# Nanobody variants against an insect NTF2-related export protein

A tyrosine on a strand of the target, the NTF2-related export protein from Neoptera, offered a binder both a backbone to pair with and a ring to lean against. Nonpolar side chains from nearby helices lay beside it. The structures and binding effects described here may be reasonable, but all were computed and none was measured.

Target sequence: MPLNPHYEPMGQEFVKQYYVIFDNPATRALTATFFSHNDSFMTFEGEQVLGYYKIFEKVKSLPFQKVNRTLTNVDCQPTGDGGILMSVLGRLQCDDDPSLSFSQIFVLKPDTSPNAYYLSHDIFRLNIHDTE

Starting nanobody: QWQLVESGGGLVQAGGSLRLSCTASGFTGEIDFMGWYRQTAGNEREWVALILEGGLTFYADSVKGRFTISRDNAKNTVYLQMNSLKPEDTAVYYCTAFVGDLDGEVTRYWGQGTPVTVSS

Predicted structure:
Amino acid sequence: MPLNPHYEPMGQEFVKQYYVIFDNPATRALTATFFSHNDSFMTFEGEQVLGYYKIFEKVKSLPFQKVNRTLTNVDCQPTGDGGILMSVLGRLQCDDDPSLSFSQIFVLKPDTSPNAYYLSHDIFRLNIHDTE
Amino acid sequence: QWQLVESGGGLVQAGGSLRLSCTASGFTGEIDFMGWYRQTAGNEREWVALILEGGLTFYADSVKGRFTISRDNAKNTVYLQMNSLKPEDTAVYYCTAFVGDLDGEVTRYWGQGTPVTVSS
């Protein structure tokens, strides 16, 4: 499988658009449409969720409304299957809560149609460190 | 003042093809992405396909390999090529646009819908 030579601009654009959708409560649940029904895996603060329908329910259940987000870094790499790995570091503020650091990993994989992709992996963590 | 104008719907026999189009105009914000949903009587609108500003596309599993979304930036128009149509594809198809403002807020806009009937 050839590497995607456009991984950097495509990865950067995807991350930007993902957060545009996710950070607005009116559109947040639409992020589930990026995932496939059977081959997508989300881990959200340690909870593992498989497939479009479970991911949709997970995203819908999130208790916050508005997210204010600042991206510090977005690193992109091509994968051997023609996909794109994206590593995100930044800060977010949910509603009136304190601003917190977060990390997130995305993998886009090629789908069956030309220039079509789906999110195969999404790992989200607040960068909160316990002493225990 | 803004418009999303769909066209291309109609009656077709199973196995046939249709091409839907949707032209966006009059929006004051930047269109972040566009897509298609569909709705059968008595049901909620079901997502079909999305195309991002940079050309990345995403499809519902039920239409993968049969439907293709594309965009003509010069005409500000999005298309849905629907091949190998099945009676289950019968629905009203809605164009949608997601428009961002300077504050990062995204608003979803709907077209009027274009009916598609696939006869067996």
């Amino acid at each position: 499988m050839p590497l995607n030579p456009h991984y950097e601009p495509m990865g950067q654009e995807f991350v930007k658009q993902y957060y545009v959708i996710f950070d607005n409560p009116a559109t947040r649940a639409l992020t589930a449409t990026f995932f496939s029904h059977n081959d997508s895996f989300m881990t959200f603060e340690g909870e593992q969720v498989l497939g479009y329908y479970k991911i949709f329910e997970k995203v819908k259940s999130l208790p916050f409304q508005k997210v204010n987000r600042t991206l510090t870094n977005v690193d992109c790499q091509p994968t051997g299957d023609g996909g794109i790995l994206m590593s995100v570091l930044g800060r977010l503020q949910c509603d009136d809560d304190p601003s917190l650091s977060f990390s997130q990993i995305f993998v886009l994989k090629p789908d069956t149609s030309p220039n079509a992709y789906y999110l195969s992996h999404d790992i989200f963590r607040l960068n909160i460190h316990d002493t225990e | 003042q803004w418009q999303l104008v769909e066209s291309g719907g109609g009656l077709v026999q199973a196995g046939g093809s249709l091409r839907l189009s949707c032209t966006a105009s009059g929006f004051t914000g930047e269109i972040d992405f566009m897509g298609w949903y569909r709705q059968t009587a008595g049901n909620e609108r079901e997502w079909v396909a999305l195309i991002l500003e940079g050309g990345l596309t995403f499809y519902a599993d039920s239409v993968k390999g049969r439907f293709t979304i594309s965009r003509d930036n010069a005409k500000n128009t999005v298309y849905l090529q629907m091949n190998s149509l099945k009676p289950e594809d019968t629905a009203v198809y809605y164009c949608t646009a997601f428009v961002g403002d300077l504050d990062g807020e995204v608003t979803r806009y709907w077209g009027q819908g274009t009916p598609v009937t696939v006869s067996s």

Numbering is sequential along each chain, with no antibody scheme applied. The tyrosine was target Y117. At the start, binder T57 in CDR2 paired its backbone with target N115 and Y117, while binder F58 sat among target F14, F34, L108, Y117 and Y118. CDR1 and CDR3 met the target between Q17 and L30, and framework residues D61 and K64 reached target H37 and D111.

## CDR2 and the flanking CDR3

Trial 1 made G54L in CDR2, and predicted affinity increased greatly over the start. The glycine had offered only a backbone hydrogen bond to target E13. Leucine kept that bond and laid its side chain against P9, M10 and E13, probably burying helix surface that glycine had left open. This variant became the running best.

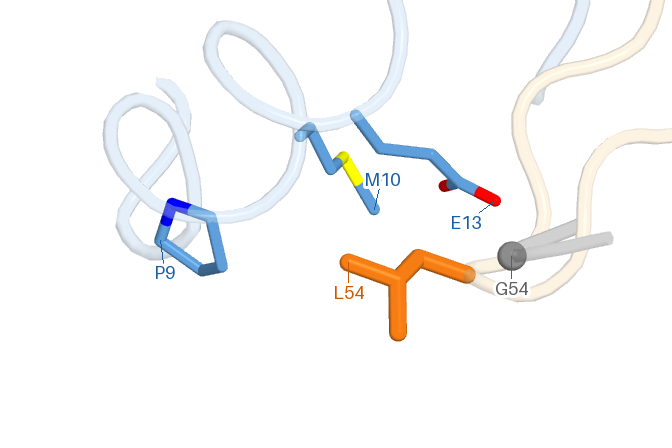
G54L beside target P9, M10 and E13, with the old residue in gray, the new one in orange and the target residues in blue. Throughout, dashed lines are the polar contacts of just the one model drawn; the text goes by what most predictions agree on, which may be fewer bonds.

Trial 2 tried L56W, with a strongly negative predicted effect. Leucine had fitted against target M10 and Y117, whereas the tryptophan variant could not be placed reliably. The rigid indole may have been too bulky for the space between helix and strand.

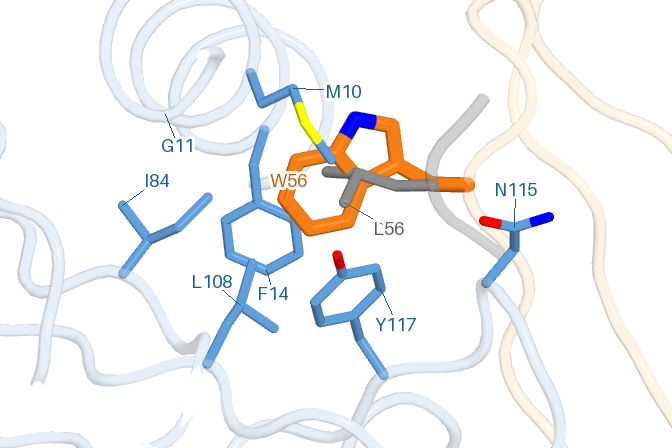
L56W with target M10, F14, L108 and Y117.

In trial 3, E53R and F58Y together decreased predicted affinity sharply. Binder E53 had made a backbone hydrogen bond to target E13 despite their like charges, and F58 had occupied the aromatic pocket. Arginine should have relieved the repulsion, while tyrosine brought a hydroxyl that could be costly to bury. No dependable complex emerged, and neither mutation could be blamed alone.

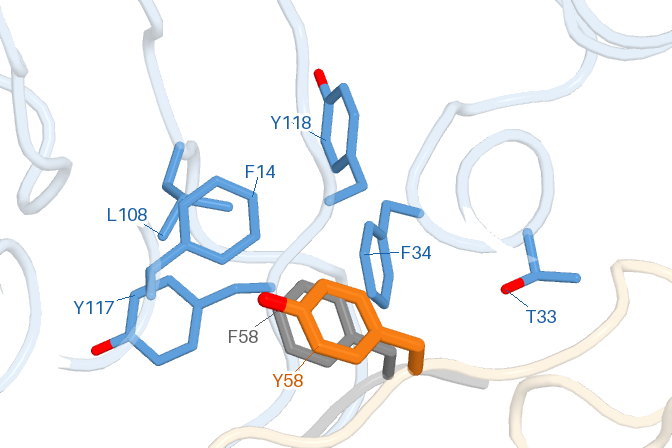
F58Y among target F14, F34, L108, Y117 and Y118.

Trial 4 combined E53H and L54N with R108M in CDR3, and predicted affinity fell steeply. Binder H53 only grazed target E13, and N54 touched E13 without reaching P9 or M10. Both positions lost their backbone hydrogen bonds to E13. Binder M108 settled against target L30, but apparently could not offset the loosened hold on the helix.

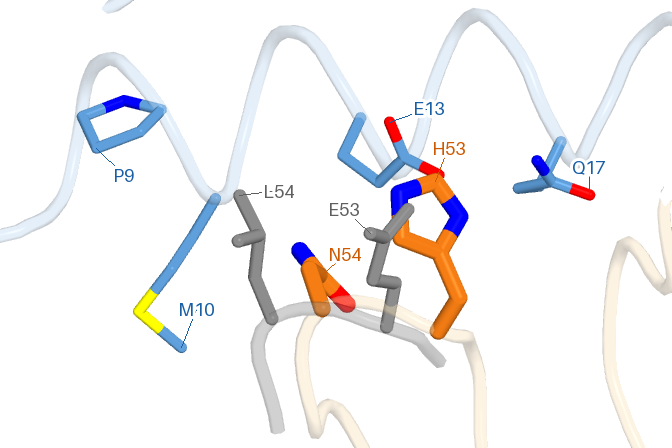
L54N and E53H near target P9, M10, E13 and Q17.

V106T, in trial 5, left predicted affinity about the same and was not kept. This CDR3 valine had touched target V20 and made a backbone hydrogen bond to N24. Threonine lost the bond but, being similar in shape, preserved the V20 contact, which may have been enough.

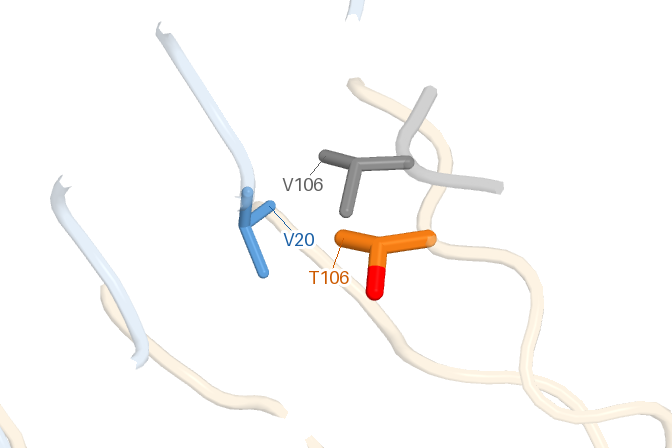
V106T next to target V20.

Trial 6 introduced T57W, and the predicted effect was strongly negative. Besides pairing with the target strand, the threonine had hydrogen-bonded to the backbone of target N115 and A116. Tryptophan gave no trustworthy binding geometry, perhaps because it removed the hydroxyl and crowded the closely paired backbones.

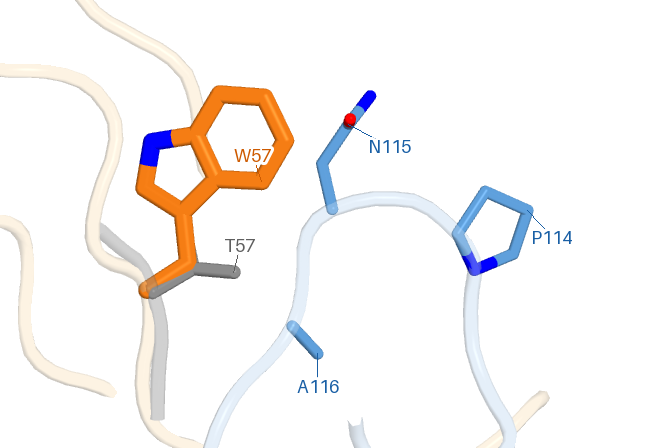
T57W alongside target P114, N115 and A116.

With L52K and E53K in trial 7, predicted affinity decreased greatly. Binder L52 had rested against target E13, F14 and Q17, next to the backbone bond from E53, and the new variant had no clear placement. Lysines might seem suited to the acidic E13, but burying a charge in place of the leucine may have outweighed any attraction.

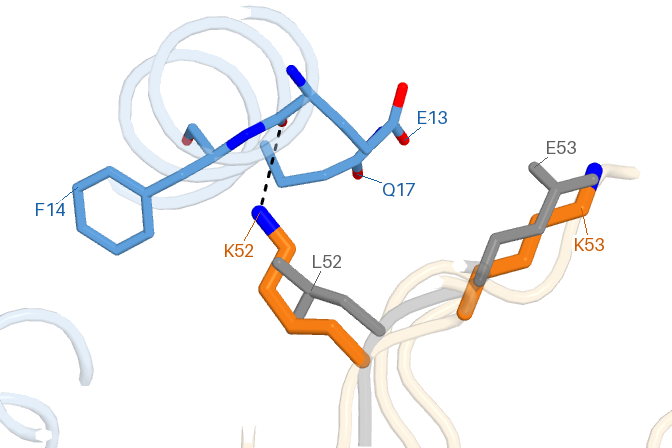
L52K and E53K facing target E13, F14 and Q17.

Trial 8, F58T, had a large negative predicted effect. The phenyl ring had spanned the pocket from target F14 and F34 to Y117 and Y118, and without it the complex could not be modelled with confidence. A short, polar threonine presumably left that space unfilled.

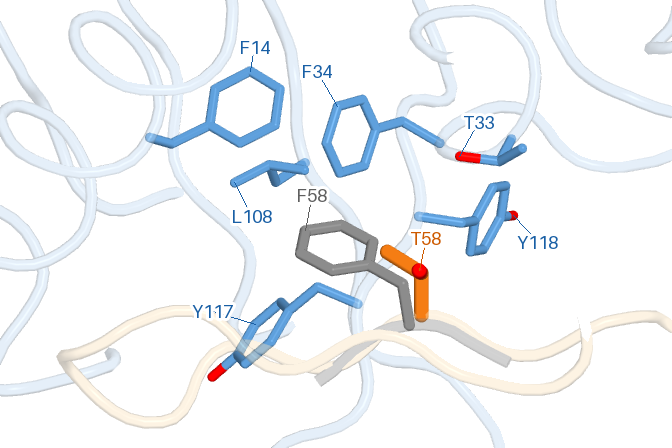
F58T with target F14, F34, L108, Y117 and Y118.

Trial 9 made L56M, and predicted affinity increased. Methionine retained the leucine's contacts with target M10 and Y117 and extended to target F14 and L108. A slender, flexible chain could plausibly thread into a gap that would not accept tryptophan. Although binder L52 and L54 lost some contact with the helix, M56 joined L54 in the running best.

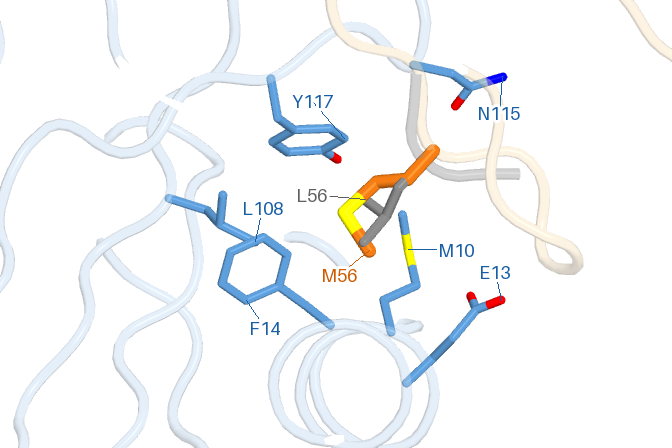
L56M amid target M10, F14, L108 and Y117.

## The aromatic pocket and its surroundings

Trial 10 brought together D32Y, G55V and F58M, for a large decrease in predicted affinity. In CDR1, Y32 replaced the aspartate's contact with target Q17 by a backbone hydrogen bond and reached V20. Binder V55, like the glycine, only skimmed target N115. Binder M58 held on to target F14 and F34 but lost L108, Y117 and Y118. That retreat from the strand side of the pocket was a likely cause, though it was not tested separately.

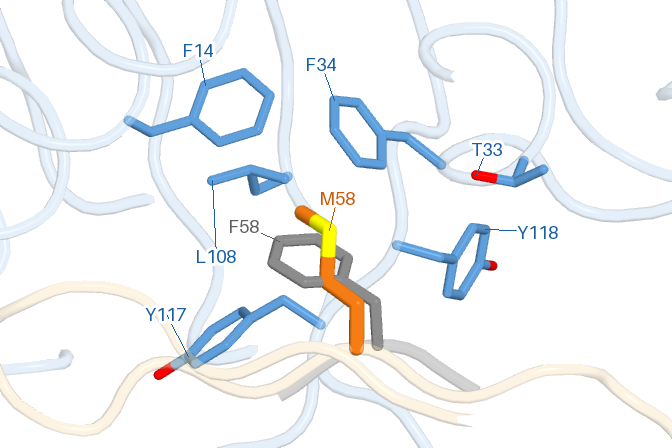
F58M surrounded by target F14, F34, L108, Y117 and Y118.

The predicted effect of L50W and L54Y in trial 11 was roughly neutral, and neither was carried forward. Binder L50 had scarcely reached target T33 and F34, whereas W50 hydrogen-bonded to the former and leaned on the latter. Binder Y54 reproduced the leucine's contacts with target P9 and E13. Losses in the framework may have cancelled the gains, since binder Y37 left target L30 and D61 lost its bond to the backbone of target H37.

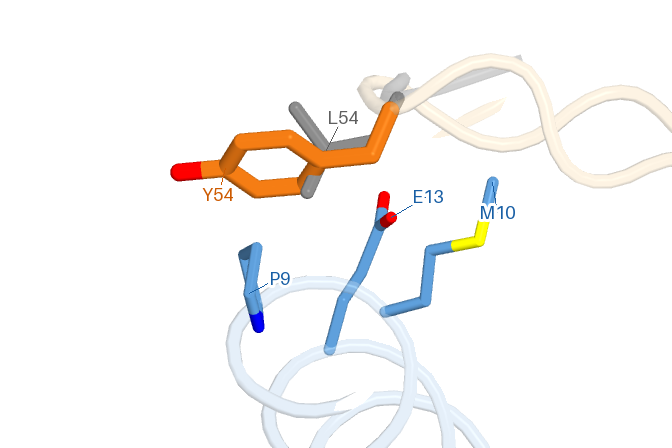
L54Y beside target P9, M10 and E13.

Trial 12 tested F98I in CDR3, and predicted affinity decreased. The phenylalanine had lain against target L30, but isoleucine found no lasting contact. Binder F33 and Y37 also lost touch with target Q17 and L30, respectively, suggesting that the ring had supported its neighbours in this setting.

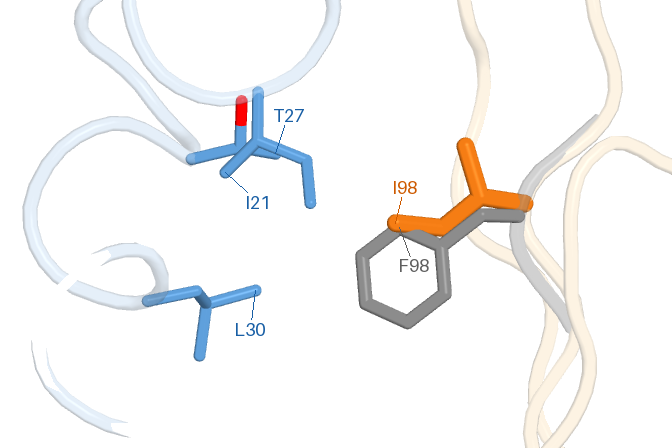
F98I near target I21, T27 and L30.

Trial 13 repeated F58T, now with M56 present, and the predicted effect was again strongly negative. The ring's pocket contacts gave way to an uncertain placement of the whole binder. Although M56 had also reached target F14 and L108, it apparently could not stand in for the ring.

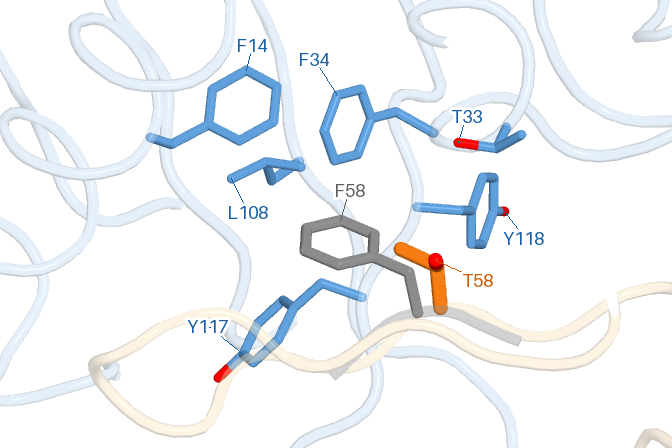
F58T among target F14, T33, F34, L108, Y117 and Y118.

In trial 14, T57S and F58W increased predicted affinity. Serine preserved the strand pairing and the side-chain bond to the backbone of target N115, losing the one to A116. Tryptophan kept the pocket contacts except target Y118 and added hydrogen bonds to the backbone of target F34 and Y117. A large ring with polar anchoring seemed to suit the pocket, though the serine's share was not separated. Both mutations entered the running best.

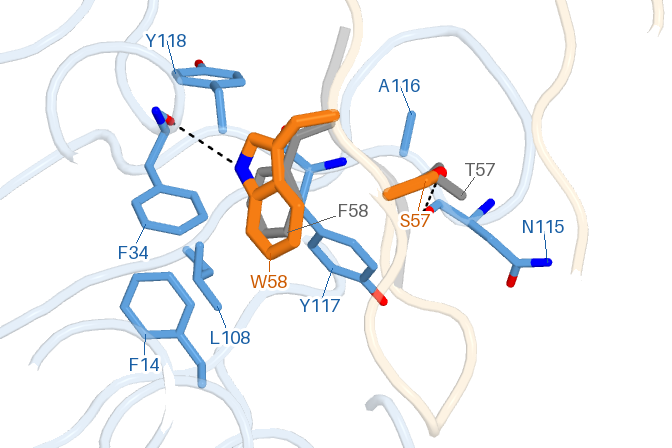
F58W and T57S with target F14, F34, N115 and Y117.

Predicted affinity was essentially unchanged by D32Q in trial 15, so the aspartate stayed. It had rested against target Q17, and glutamine formed a hydrogen bond there instead. Such a bond may gain little where water competes for the same groups.

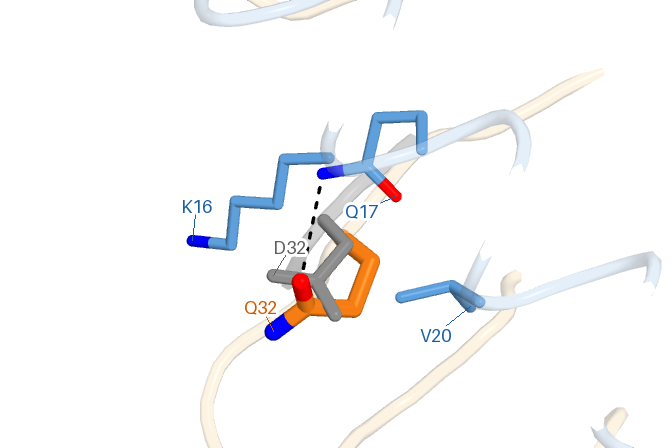
D32Q facing target K16, Q17 and V20.

Trial 16 made W58Y, and predicted affinity dropped sharply. Tyrosine touched the same pocket residues and regained target Y118, but lacked the tryptophan's hydrogen bonds to the target backbone. Because its contacts matched those of the earlier phenylalanine, they did not fully explain so large a drop. An unsatisfied, buried hydroxyl may have added to the cost.

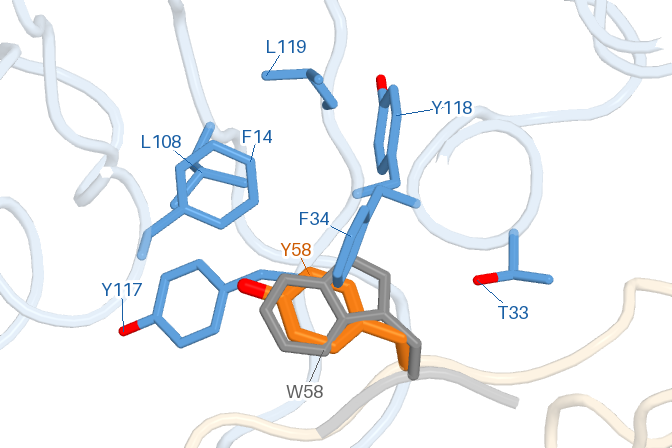
W58Y amid target F14, F34, L108, Y117 and Y118.

## CDR1, CDR3 and the adjoining pocket

Trial 17 combined F33V, F98I and G100T, with a positive predicted effect. Binder V33 kept target Q17 but gave up I21, while I98 met target I21 and T27 in place of the phenylalanine's L30. Binder T100 brushed target V20, where glycine had made no stable contact. Elsewhere, binder E30 gained a salt bridge to target K16, D32 a hydrogen bond to target Q17, and R108 a contact with target T27. Since F98I alone had been unfavorable in an earlier background, the smaller V33 may have made room for it to repack. All three were carried forward.

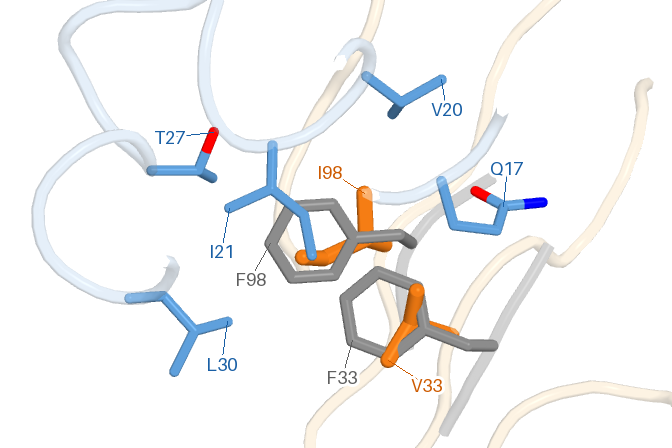
F98I and F33V near target Q17, I21, T27 and L30.

W58L, in trial 18, decreased predicted affinity greatly. Leucine still touched target F34 and Y117 but lost F14, L108 and the hydrogen bonds to the target backbone. Contacts regained by binder Y37, M56 and D61 did not compensate, which suggested that nonpolar character alone was not enough for this pocket.

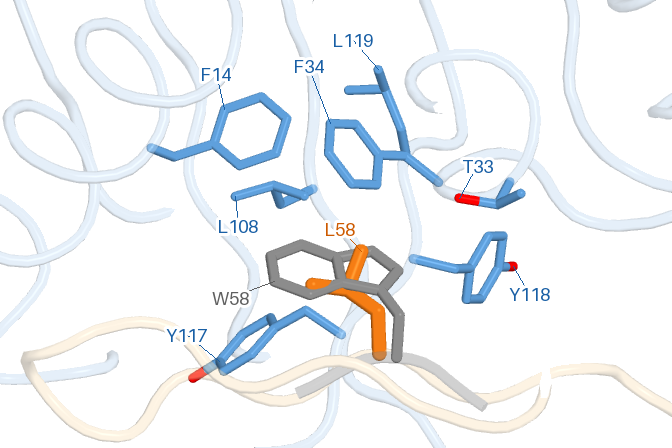
W58L with target F14, F34, L108 and Y117.

## The whole interface

The best design overall came from trial 17. It carried F33V, G54L, L56M, T57S, F58W, F98I and G100T, and its predicted affinity was far above that of the start, with a confidently modelled interface.

Final nanobody: QWQLVESGGGLVQAGGSLRLSCTASGFTGEIDVMGWYRQTAGNEREWVALILELGMSWYADSVKGRFTISRDNAKNTVYLQMNSLKPEDTAVYYCTAIVTDLDGEVTRYWGQGTPVTVSS

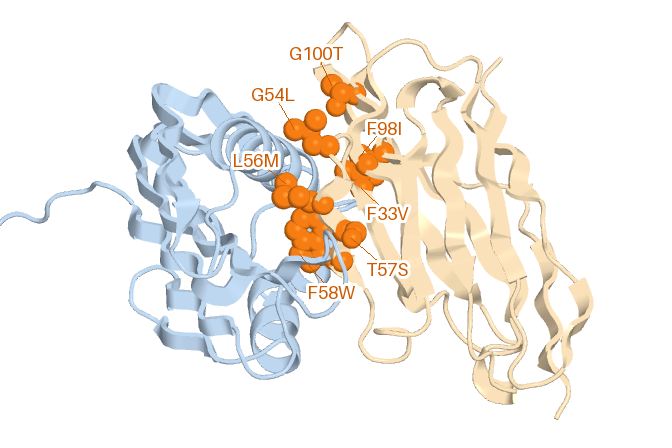
The final complex, with the target in pale blue, the binder in pale orange and the side chains that differ from the start as orange spheres.

The predictions favored a binder centred on CDR2. Position 58 needed a large aromatic side chain for the pocket formed by target F14, F34, L108 and Y117, and the best combination put tryptophan there beside serine at 57. A small hydroxyl-bearing residue at 57 suited the strand pairing, flexible methionine suited 56, and leucine at 52 and 54 covered the helix around target E13. Tyrosine at 54 was tolerated alongside W50. On the flank, binder V33 and I98 were favored as a set with T100, whereas positions 32 and 106 accepted conservative changes without benefit.

The predictions argued against threonine, leucine or tyrosine at binder position 58, tryptophan at 56 or 57, and isoleucine at 98 on its own. Combinations containing methionine at 58, asparagine at 54 or basic residues at 52 and 53 also fared poorly. Even opposite the acidic target E13, the modelled preference was for nonpolar cover and intact backbone hydrogen bonds.